The starting design is a 119-residue nanobody that sits across strands, a loop and a helical face of its target, the RecQ-mediated genome instability protein 1 C-terminal OB-fold domain-containing protein of Amphimedon queenslandica. Every structure and binding outcome here comes from prediction, and nothing has been measured.

Target sequence: MLISINELKSLLRTHKAPPTVYVKATILRLNGSLSPDRGVWYLQVTIADGTGEMPAVLGNAPLEILIGINARGFYSVPRTQGEEGLRKCKEILSRLHCVMELTITNEPTITRLLDV

Starting nanobody: QVQLVESGGGLVQAGGSLRLSCAASGSTSSFLETGWYRQAPGKQRELVATIDSDGITNYADSVKGRFTISRDNAKNTVYLQMNSLKPEDTAVYYCRHWRLKRGSLSMYWGQGTQVTVSS

Co-folded model of the target and the binder:
């Protein structure tokens, strides 16, 4: 269940990855911007551990938890509340080193952040 | 978009000083935080210092009292003054910006500048 990024990349290349895997990793890069404009939270990231790095999507559910506001309601709350949610999300993402639940579909998607 | 260029690295003897610069170009308004990170060969990238939009700074314990982060908003540049350098400070130094503009959060890295401290 819990594997390294290098092992996961190998399983992905051979189409042998199970539907759900776990990696302990950091978020090295944002490969796009985090914005509510799609009506769901969606953030492309690069995750890294000591064995490698790989692209993934940080999904709506964990982001709603980090931000404290769903994407559809982001512009309906006071502006300062929205900004504070994103600042708290930034603080967590900046320092994050945790077990991540990845759902393997067309692109690996982080569906939960564990022991944060 | 934002582009970051680090400069000021080089070779220096232990006990010496260097000043790194991180110059930002492009749309630089509304940035939240700039940080300096470093990565030695075979090691993970680690935080060195941060400065936020209010000017609040934080430092890694290993550099407190030796390094100072500062910002010149007119030049869109963040500096890292490194004093009393030690061989353990040898690394590639990267700057990182977090930017928040009207509901959009983004993050940028520079290309890095090498700092080598000889004993």
């Amino acid at each position: 269940m819990l594997i390294s990024i290098n092992e996961l990349k190998s399983l992905l290349r051979t189409h042998k990855a199970p539907p759900t895997v776990y990696v302990k990793a950091t978020i090295l890069r944002l490969n796009g911007s985090l914005s509510p404009d799609r009506g769901v939270w969606y953030l492309q990231v690069t995750i890294a551990d000591g064995t490698g790095e790989m692209p993934a999507v940080l999904g709506n559910a964990p982001l709603e938890i980090l931000i404290g506001i769903n994407a559809r309601g982001f512009y309906s709350v006071p502006r300062t509340q929205g900004e504070e949610g994103l600042r708290k999300c930034k603080e967590i993402l900046s320092r994050l080193h945790c077990v991540m639940e990845l759902t393997i579909t067309n692109e690996p998607t982080i569906t939960r952040l564990l022991d944060v | 978009q934002v582009q970051l260029v680090e400069s000021g690295g080089g070779l220096v003897q232990a006990g010496g000083s260097l000043r790194l610069s991180c110059a930002a170009s492009g749309s630089t308004s509304s940035f939240l935080e700039t940080g300096w990170y470093r990565q030695a060969p075979g090691k993970q990238r680690e935080l060195v210092a941060t400065i936020d939009s209010d000017g609040i700074t934080n430092y890694a314990d290993s550099v407190k009292g030796r390094f100072t982060i500062s910002r010149d908003n007119a030049k869109n540049t963040v500096y890292l003054q490194m004093n009393s350098l030690k061989p353990e400070d040898t690394a590639v130094y990267y700057c990182r910006h977090w930017r928040l503009k009207r509901g959009s959060l983004s993050m940028y890295w520079g290309q890095g500048t090498q700092v080598t401290v000889s004993s």

Numbering runs sequentially along each chain, without an antibody scheme. From the binder's CDR1 loop, Leu32 and Glu33 meet target Lys90. In CDR3, Trp98 lies against target Leu30, Lys90 and Ser94, Leu100 rests on the helical face, and Leu105 through Met107 follow the target between Leu34 and Arg29. Framework Trp109 hydrogen-bonds to the backbone of target Leu28. This is the initial working design, which is replaced whenever a mutant is predicted to outdo it.

The first mutant carries R96L, at a CDR3 arginine that only grazes target Ser94. It is predicted to bind far worse. The leucine makes no lasting target contact, binder Trp98 loses its hydrogen bond to Ser94, and binder Ser106 trades packing for a hydrogen bond at target Ser33. The arginine may help by holding CDR3 in shape.

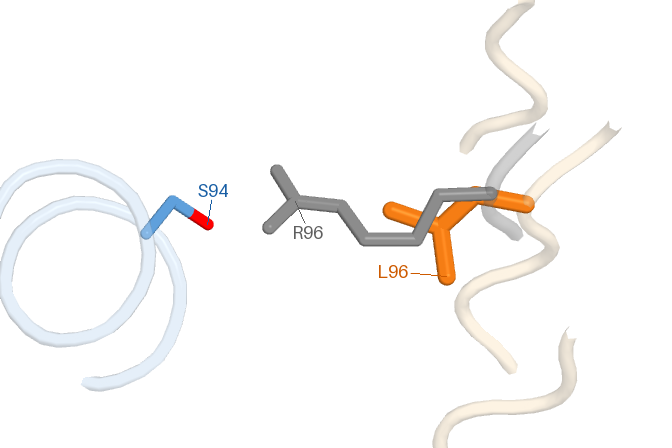
R96L is shown near target Ser94, with the old side chain gray, the new one orange and the target blue. Throughout, dashed lines are the polar contacts of just the one model drawn; some don't hold up in repeat predictions, and the text doesn't count them.

L105M changes a CDR3 leucine that packs against target Leu34 and Lys90 and shares a backbone hydrogen bond with Leu34. The swap is predicted to weaken binding sharply. Methionine keeps those contacts and adds target Leu86, while binder Glu33 stops packing against Lys90. These shifts hardly explain so large a loss, though a flexible, unbranched chain may fill the space less snugly.

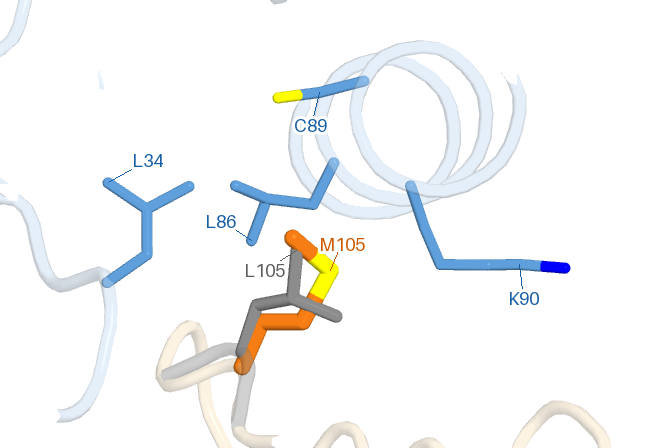
L105M is shown among target Leu34, Leu86, Cys89 and Lys90.

The next mutant combines L32A, G103E and L105F. Binder Leu32 leans on target Arg87 and Lys90, Gly103 in CDR3 skims a patch including target Pro36, Phe74 and Tyr75, and Leu105 holds Leu34 and Lys90. Together the swaps are predicted to diminish binding greatly. No reliable pose emerges, so lost packing, a misplaced charge and added bulk all remain possible causes.

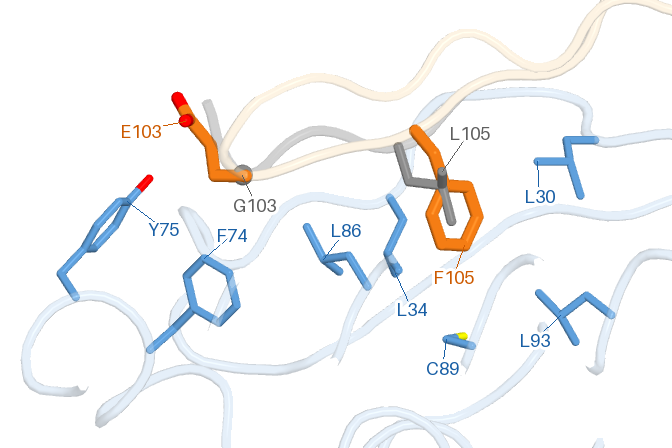
L105F and G103E appear with target residues including Leu34, Phe74, Tyr75 and Leu86.

L32D puts an acid in CDR1, where leucine lies against target Arg87 and Lys90. This mutant is predicted to bind more weakly. Aspartate forms salt bridges with both, but binder Glu33 loses its packing on Lys90. Arginine and lysine have long hydrocarbon stems, and covering these may be worth more here than pairing with their charged tips.

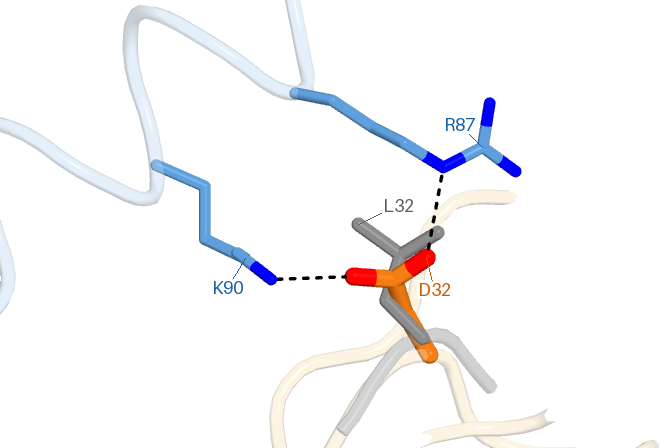
L32D is shown beside target Arg87 and Lys90.

S104R lengthens a CDR3 serine that lightly brushes target Ser33, Leu34 and Ser35. The swap is predicted to strengthen binding and enters the working design. Arginine lies along both serines and hydrogen-bonds to Ser35, while binder Gln44 gains contact with target Gly50. Its greater reach probably lets it engage this polar loop.

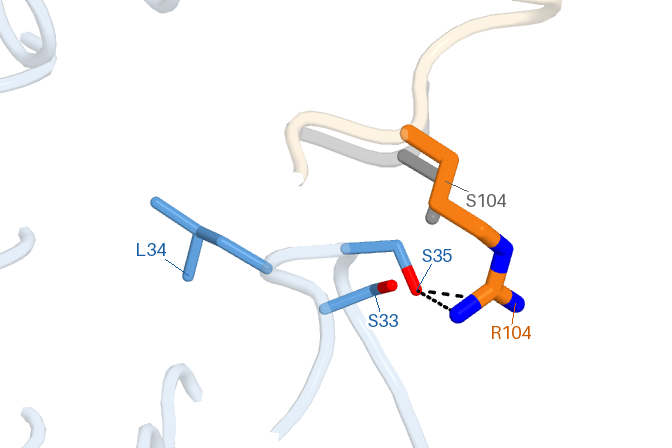
S104R appears alongside target Ser33, Leu34 and Ser35.

E33N replaces the CDR1 glutamate that both packs against target Lys90 and forms a salt bridge with it. Binding is predicted to be far weaker. The complex cannot be placed with confidence, leaving the new contacts unknown. Asparagine is shorter and neutral, so it plausibly gives up both reach and attraction.

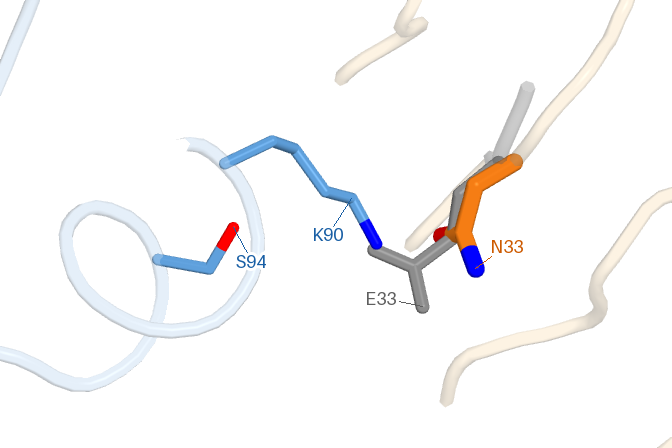
E33N is laid onto the earlier design's pose near target Lys90 and Ser94.

In L100K, lysine replaces a CDR3 leucine resting on target Glu83, Leu86 and Arg87. The mutant is predicted to bind much worse, and it has no dependable pose. Although lysine could in principle pair with Glu83, it would also bring charge near nonpolar Leu86 and positive Arg87, which may be costly.

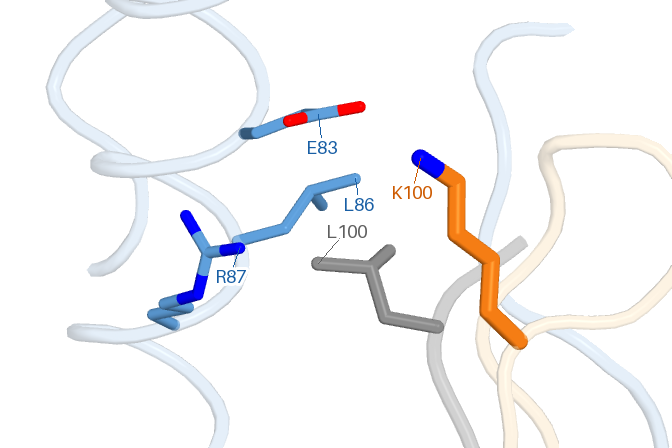
L100K is overlaid on the earlier pose with target Glu83, Leu86 and Arg87.

M107Y introduces a ring where the CDR3 methionine lies on target strand residues Arg29 and Leu30. It is predicted to diminish binding severely. With no trustworthy structure to inspect, one guess is that rigid tyrosine cannot settle against the strand as methionine does.

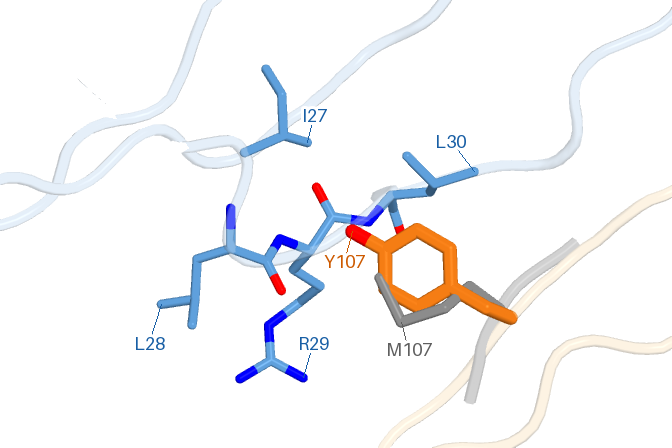
M107Y is superimposed on the earlier pose beside target Ile27 through Leu30.

L100R returns to the binder leucine that contacts target Glu83, Leu86 and Arg87. This mutant is predicted to bind far more weakly, and its placement is uncertain. Arginine and lysine fare alike, suggesting that this spot prefers compact nonpolar packing to a long, positive side chain.

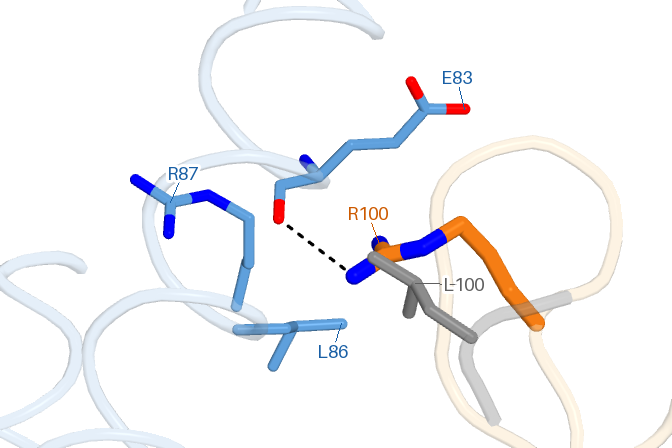
L100R is shown with target Glu83, Leu86 and Arg87.

E33D keeps the charge of the binder glutamate that pairs with and packs against target Lys90, but shortens it by one carbon. The swap is predicted to weaken binding. The salt bridge survives, the packing goes, and binder Ser106 gains a hydrogen bond to target Ser33. Since the loss is milder than with asparagine, both charge and length appear to count.

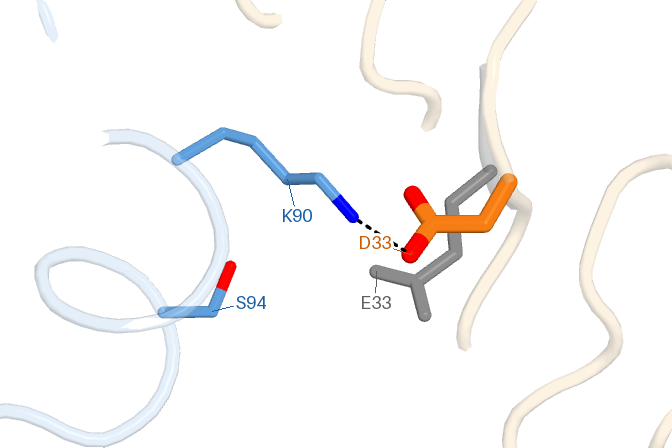
E33D appears near target Lys90 and Ser94.

L32I moves the branch point of the binder leucine lying on target Arg87 and Lys90. The mutant is predicted to bind about equally well, and the working design keeps leucine. Isoleucine touches the same two residues, supporting the idea that nonpolar cover matters more here than exact shape.

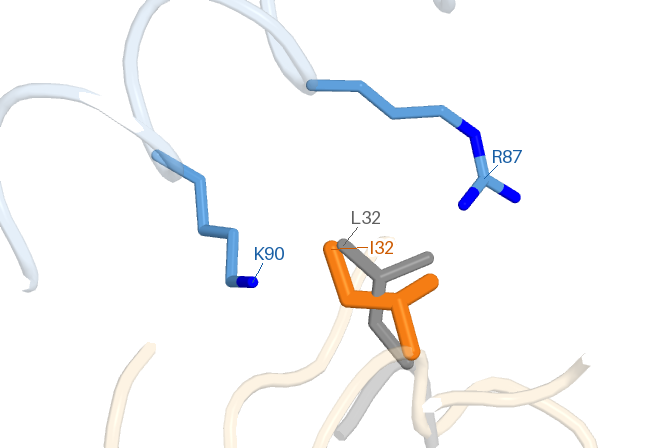
L32I is drawn next to target Arg87 and Lys90.

L105F now comes alone, at the binder leucine that meets target Leu34 and Lys90. It is predicted to weaken binding greatly, and no convincing pose results. The ring may be too bulky for the space between loop and helix. This swap could account for the earlier triple mutant's loss, though that does not clear its two companions.

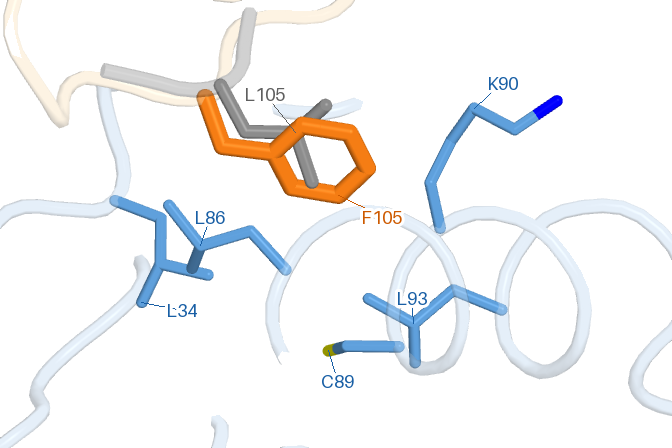
L105F is shown amid target Leu34, Leu86, Cys89, Lys90 and Leu93.

G103P, R104Y and L105Y rewrite three consecutive CDR3 residues. Gly103 has only glancing contacts, Arg104 engages target Ser33 and Ser35, and Leu105 sits against target Leu34 and Lys90. The mutant is predicted to bind far worse, with no well-defined pose. Tyrosine at 105 is a suspect given the phenylalanine result, but proline's stiffness or the missing arginine could also contribute.

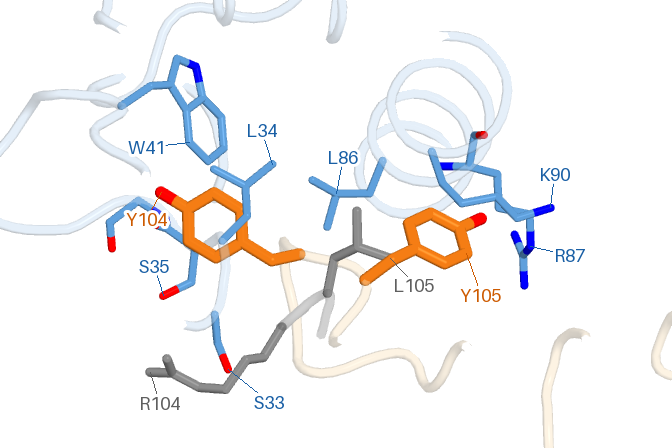
R104Y and L105Y are laid onto the earlier pose near target residues including Ser33, Leu34, Ser35 and Lys90.

G103L adds a side chain to the binder glycine that skims target Leu34, Ser35, Pro36, Phe74 and Leu86. The mutant is predicted to bind more tightly and becomes the working design. Leucine packs against Phe74, Tyr75, Arg79, Gly82 and Glu83 in the target's helices. It likely buries a partly aromatic surface that glycine leaves uncovered.

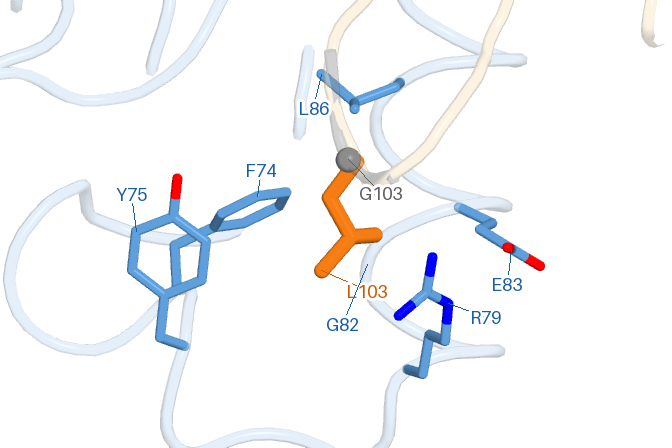
G103L is shown with target Phe74, Tyr75, Arg79, Gly82, Glu83 and Leu86.

S53Q alters a CDR2 serine with no consistent target contact. Predicted binding is essentially unchanged, so serine stays. Glutamine just reaches target Arg87, probably too lightly to matter.

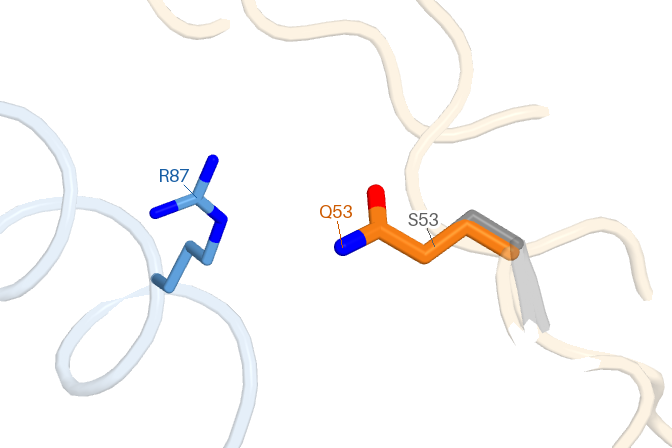
S53Q appears near target Arg87.

Another mutant joins S53Y, R104T and L105W. In the working design, Ser53 stands clear of the target, Arg104 rests on target Ser33, and Leu105 contacts target Leu34 and Lys90. The set is predicted to diminish binding steeply and yields no credible pose. Tryptophan may crowd position 105, but its effect cannot be separated from the others.

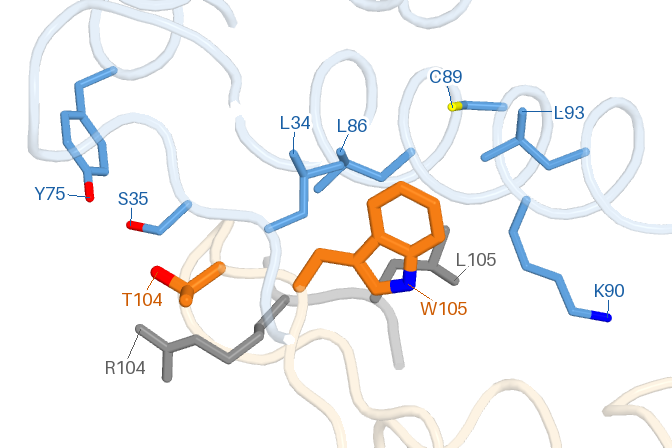
L105W and R104T appear with target residues including Leu34, Ser35, Leu86 and Lys90.

S30G, F31I and T34S change three CDR1 residues, none in steady contact with the target. The combination is predicted to boost binding, and all three join the working design. The new residues also stay off the target, but in the binder's framework Arg45 now packs against target Leu28, and Trp109 against target Arg29. A subtle reseating of the nanobody is possible, though no single swap can be credited.

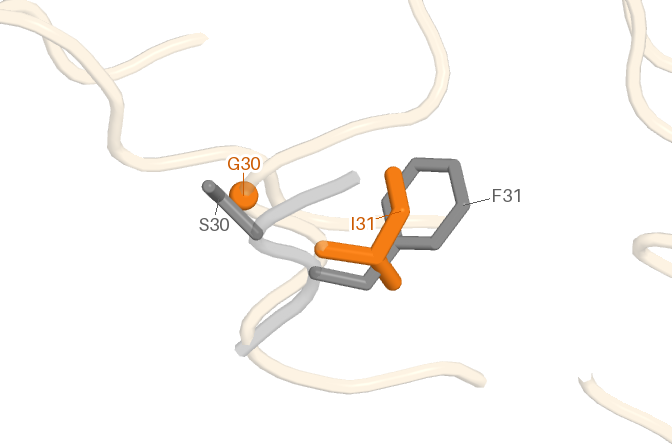
S30G and F31I are shown with no target residue close enough to draw.

L105I substitutes an isomer for the binder leucine that touches target Lys90 and bonds to the backbone of target Leu34. The mutant is predicted to bind much more weakly. Isoleucine loses that hydrogen bond and merely brushes its neighbors. Binder Arg104 also lets go of target Ser33 and Ser35, although binder Leu103 gains target Leu86. Branching beside the backbone may disturb this stretch, so shape seems to matter as well as size.

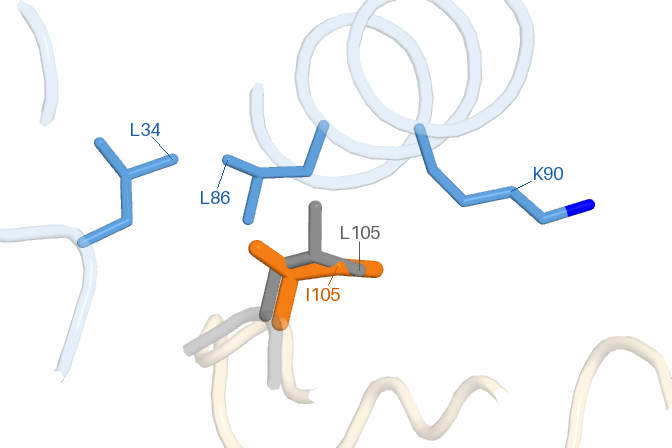
L105I is drawn among target Leu34, Leu86 and Lys90.

L103V, L105M and S106R come together in CDR3, where Leu103 covers the patch around target Phe74, Leu105 meets target Leu34 and Lys90, and Ser106 touches target Ser33. This mutant is predicted to bind far worse. Valine keeps target Phe74 and Tyr75 and adds Pro36, but gives up Arg79, Gly82 and Glu83. Methionine retains the backbone bond while trading packing on Leu34 for Leu86, and Arg106 stays on Ser33. Elsewhere, binder Leu100 leaves target Leu86 and Arg87, and binder Arg104 leaves Ser33. A new salt bridge from Arg104 to target Asp37 and a hydrogen bond from binder Trp98 to target Ser94 apparently cannot offset the lost packing. L105M is costly alone, but the other swaps' shares are unknown.

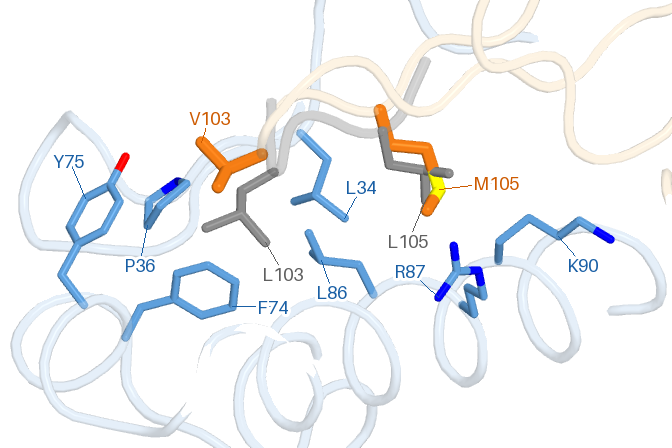
L103V and L105M appear with target residues including Leu34, Pro36, Phe74, Tyr75 and Leu86.

The best design overall carries S30G, F31I, T34S, G103L and S104R. It is predicted to bind far better than the starting nanobody, and its interface is modelled with confidence.

Final nanobody: QVQLVESGGGLVQAGGSLRLSCAASGSTSGILESGWYRQAPGKQRELVATIDSDGITNYADSVKGRFTISRDNAKNTVYLQMNSLKPEDTAVYYCRHWRLKRLRLSMYWGQGTQVTVSS

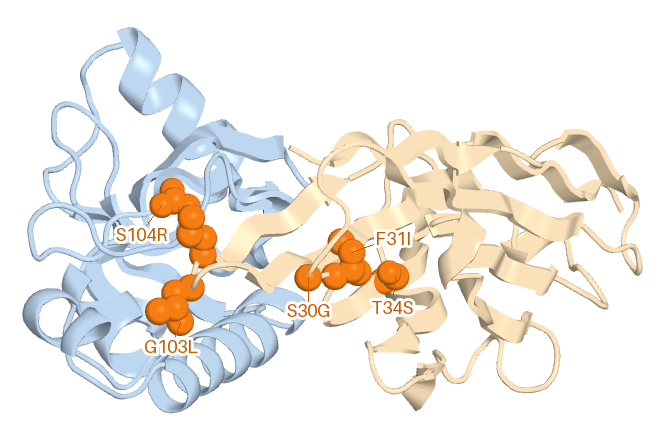
The final complex is shown with the target pale blue, the binder pale orange and the side chains that differ from the start as orange spheres.

Against this target, the predictions favor closely fitted nonpolar side chains in CDR3, supported by a few polar contacts. On the helical face they favor binder Leu100 against target Leu86 and its neighbors, and Leu103 on the patch around target Phe74 and Tyr75. Around target Lys90, they favor leucine or isoleucine at binder position 32 and glutamate at 33. Along the target's loop, they favor Arg104 beside Ser33 and Ser35, and especially Leu105, with its backbone bond to target Leu34. Binder Trp98, Met107 and Trp109 cover the strand from target Leu28 to Leu30, although neither tryptophan is tested by a swap. Binder Arg96 and the trio of Gly30, Ile31 and Ser34 also seem worth keeping despite little direct contact.

The changes to avoid, by these predictions, are a positive charge at binder position 100, aspartate at 32, a shorter side chain at 33, tyrosine at 107 and leucine at 96. At 105, even substitutes as similar as methionine and isoleucine are predicted to weaken binding greatly.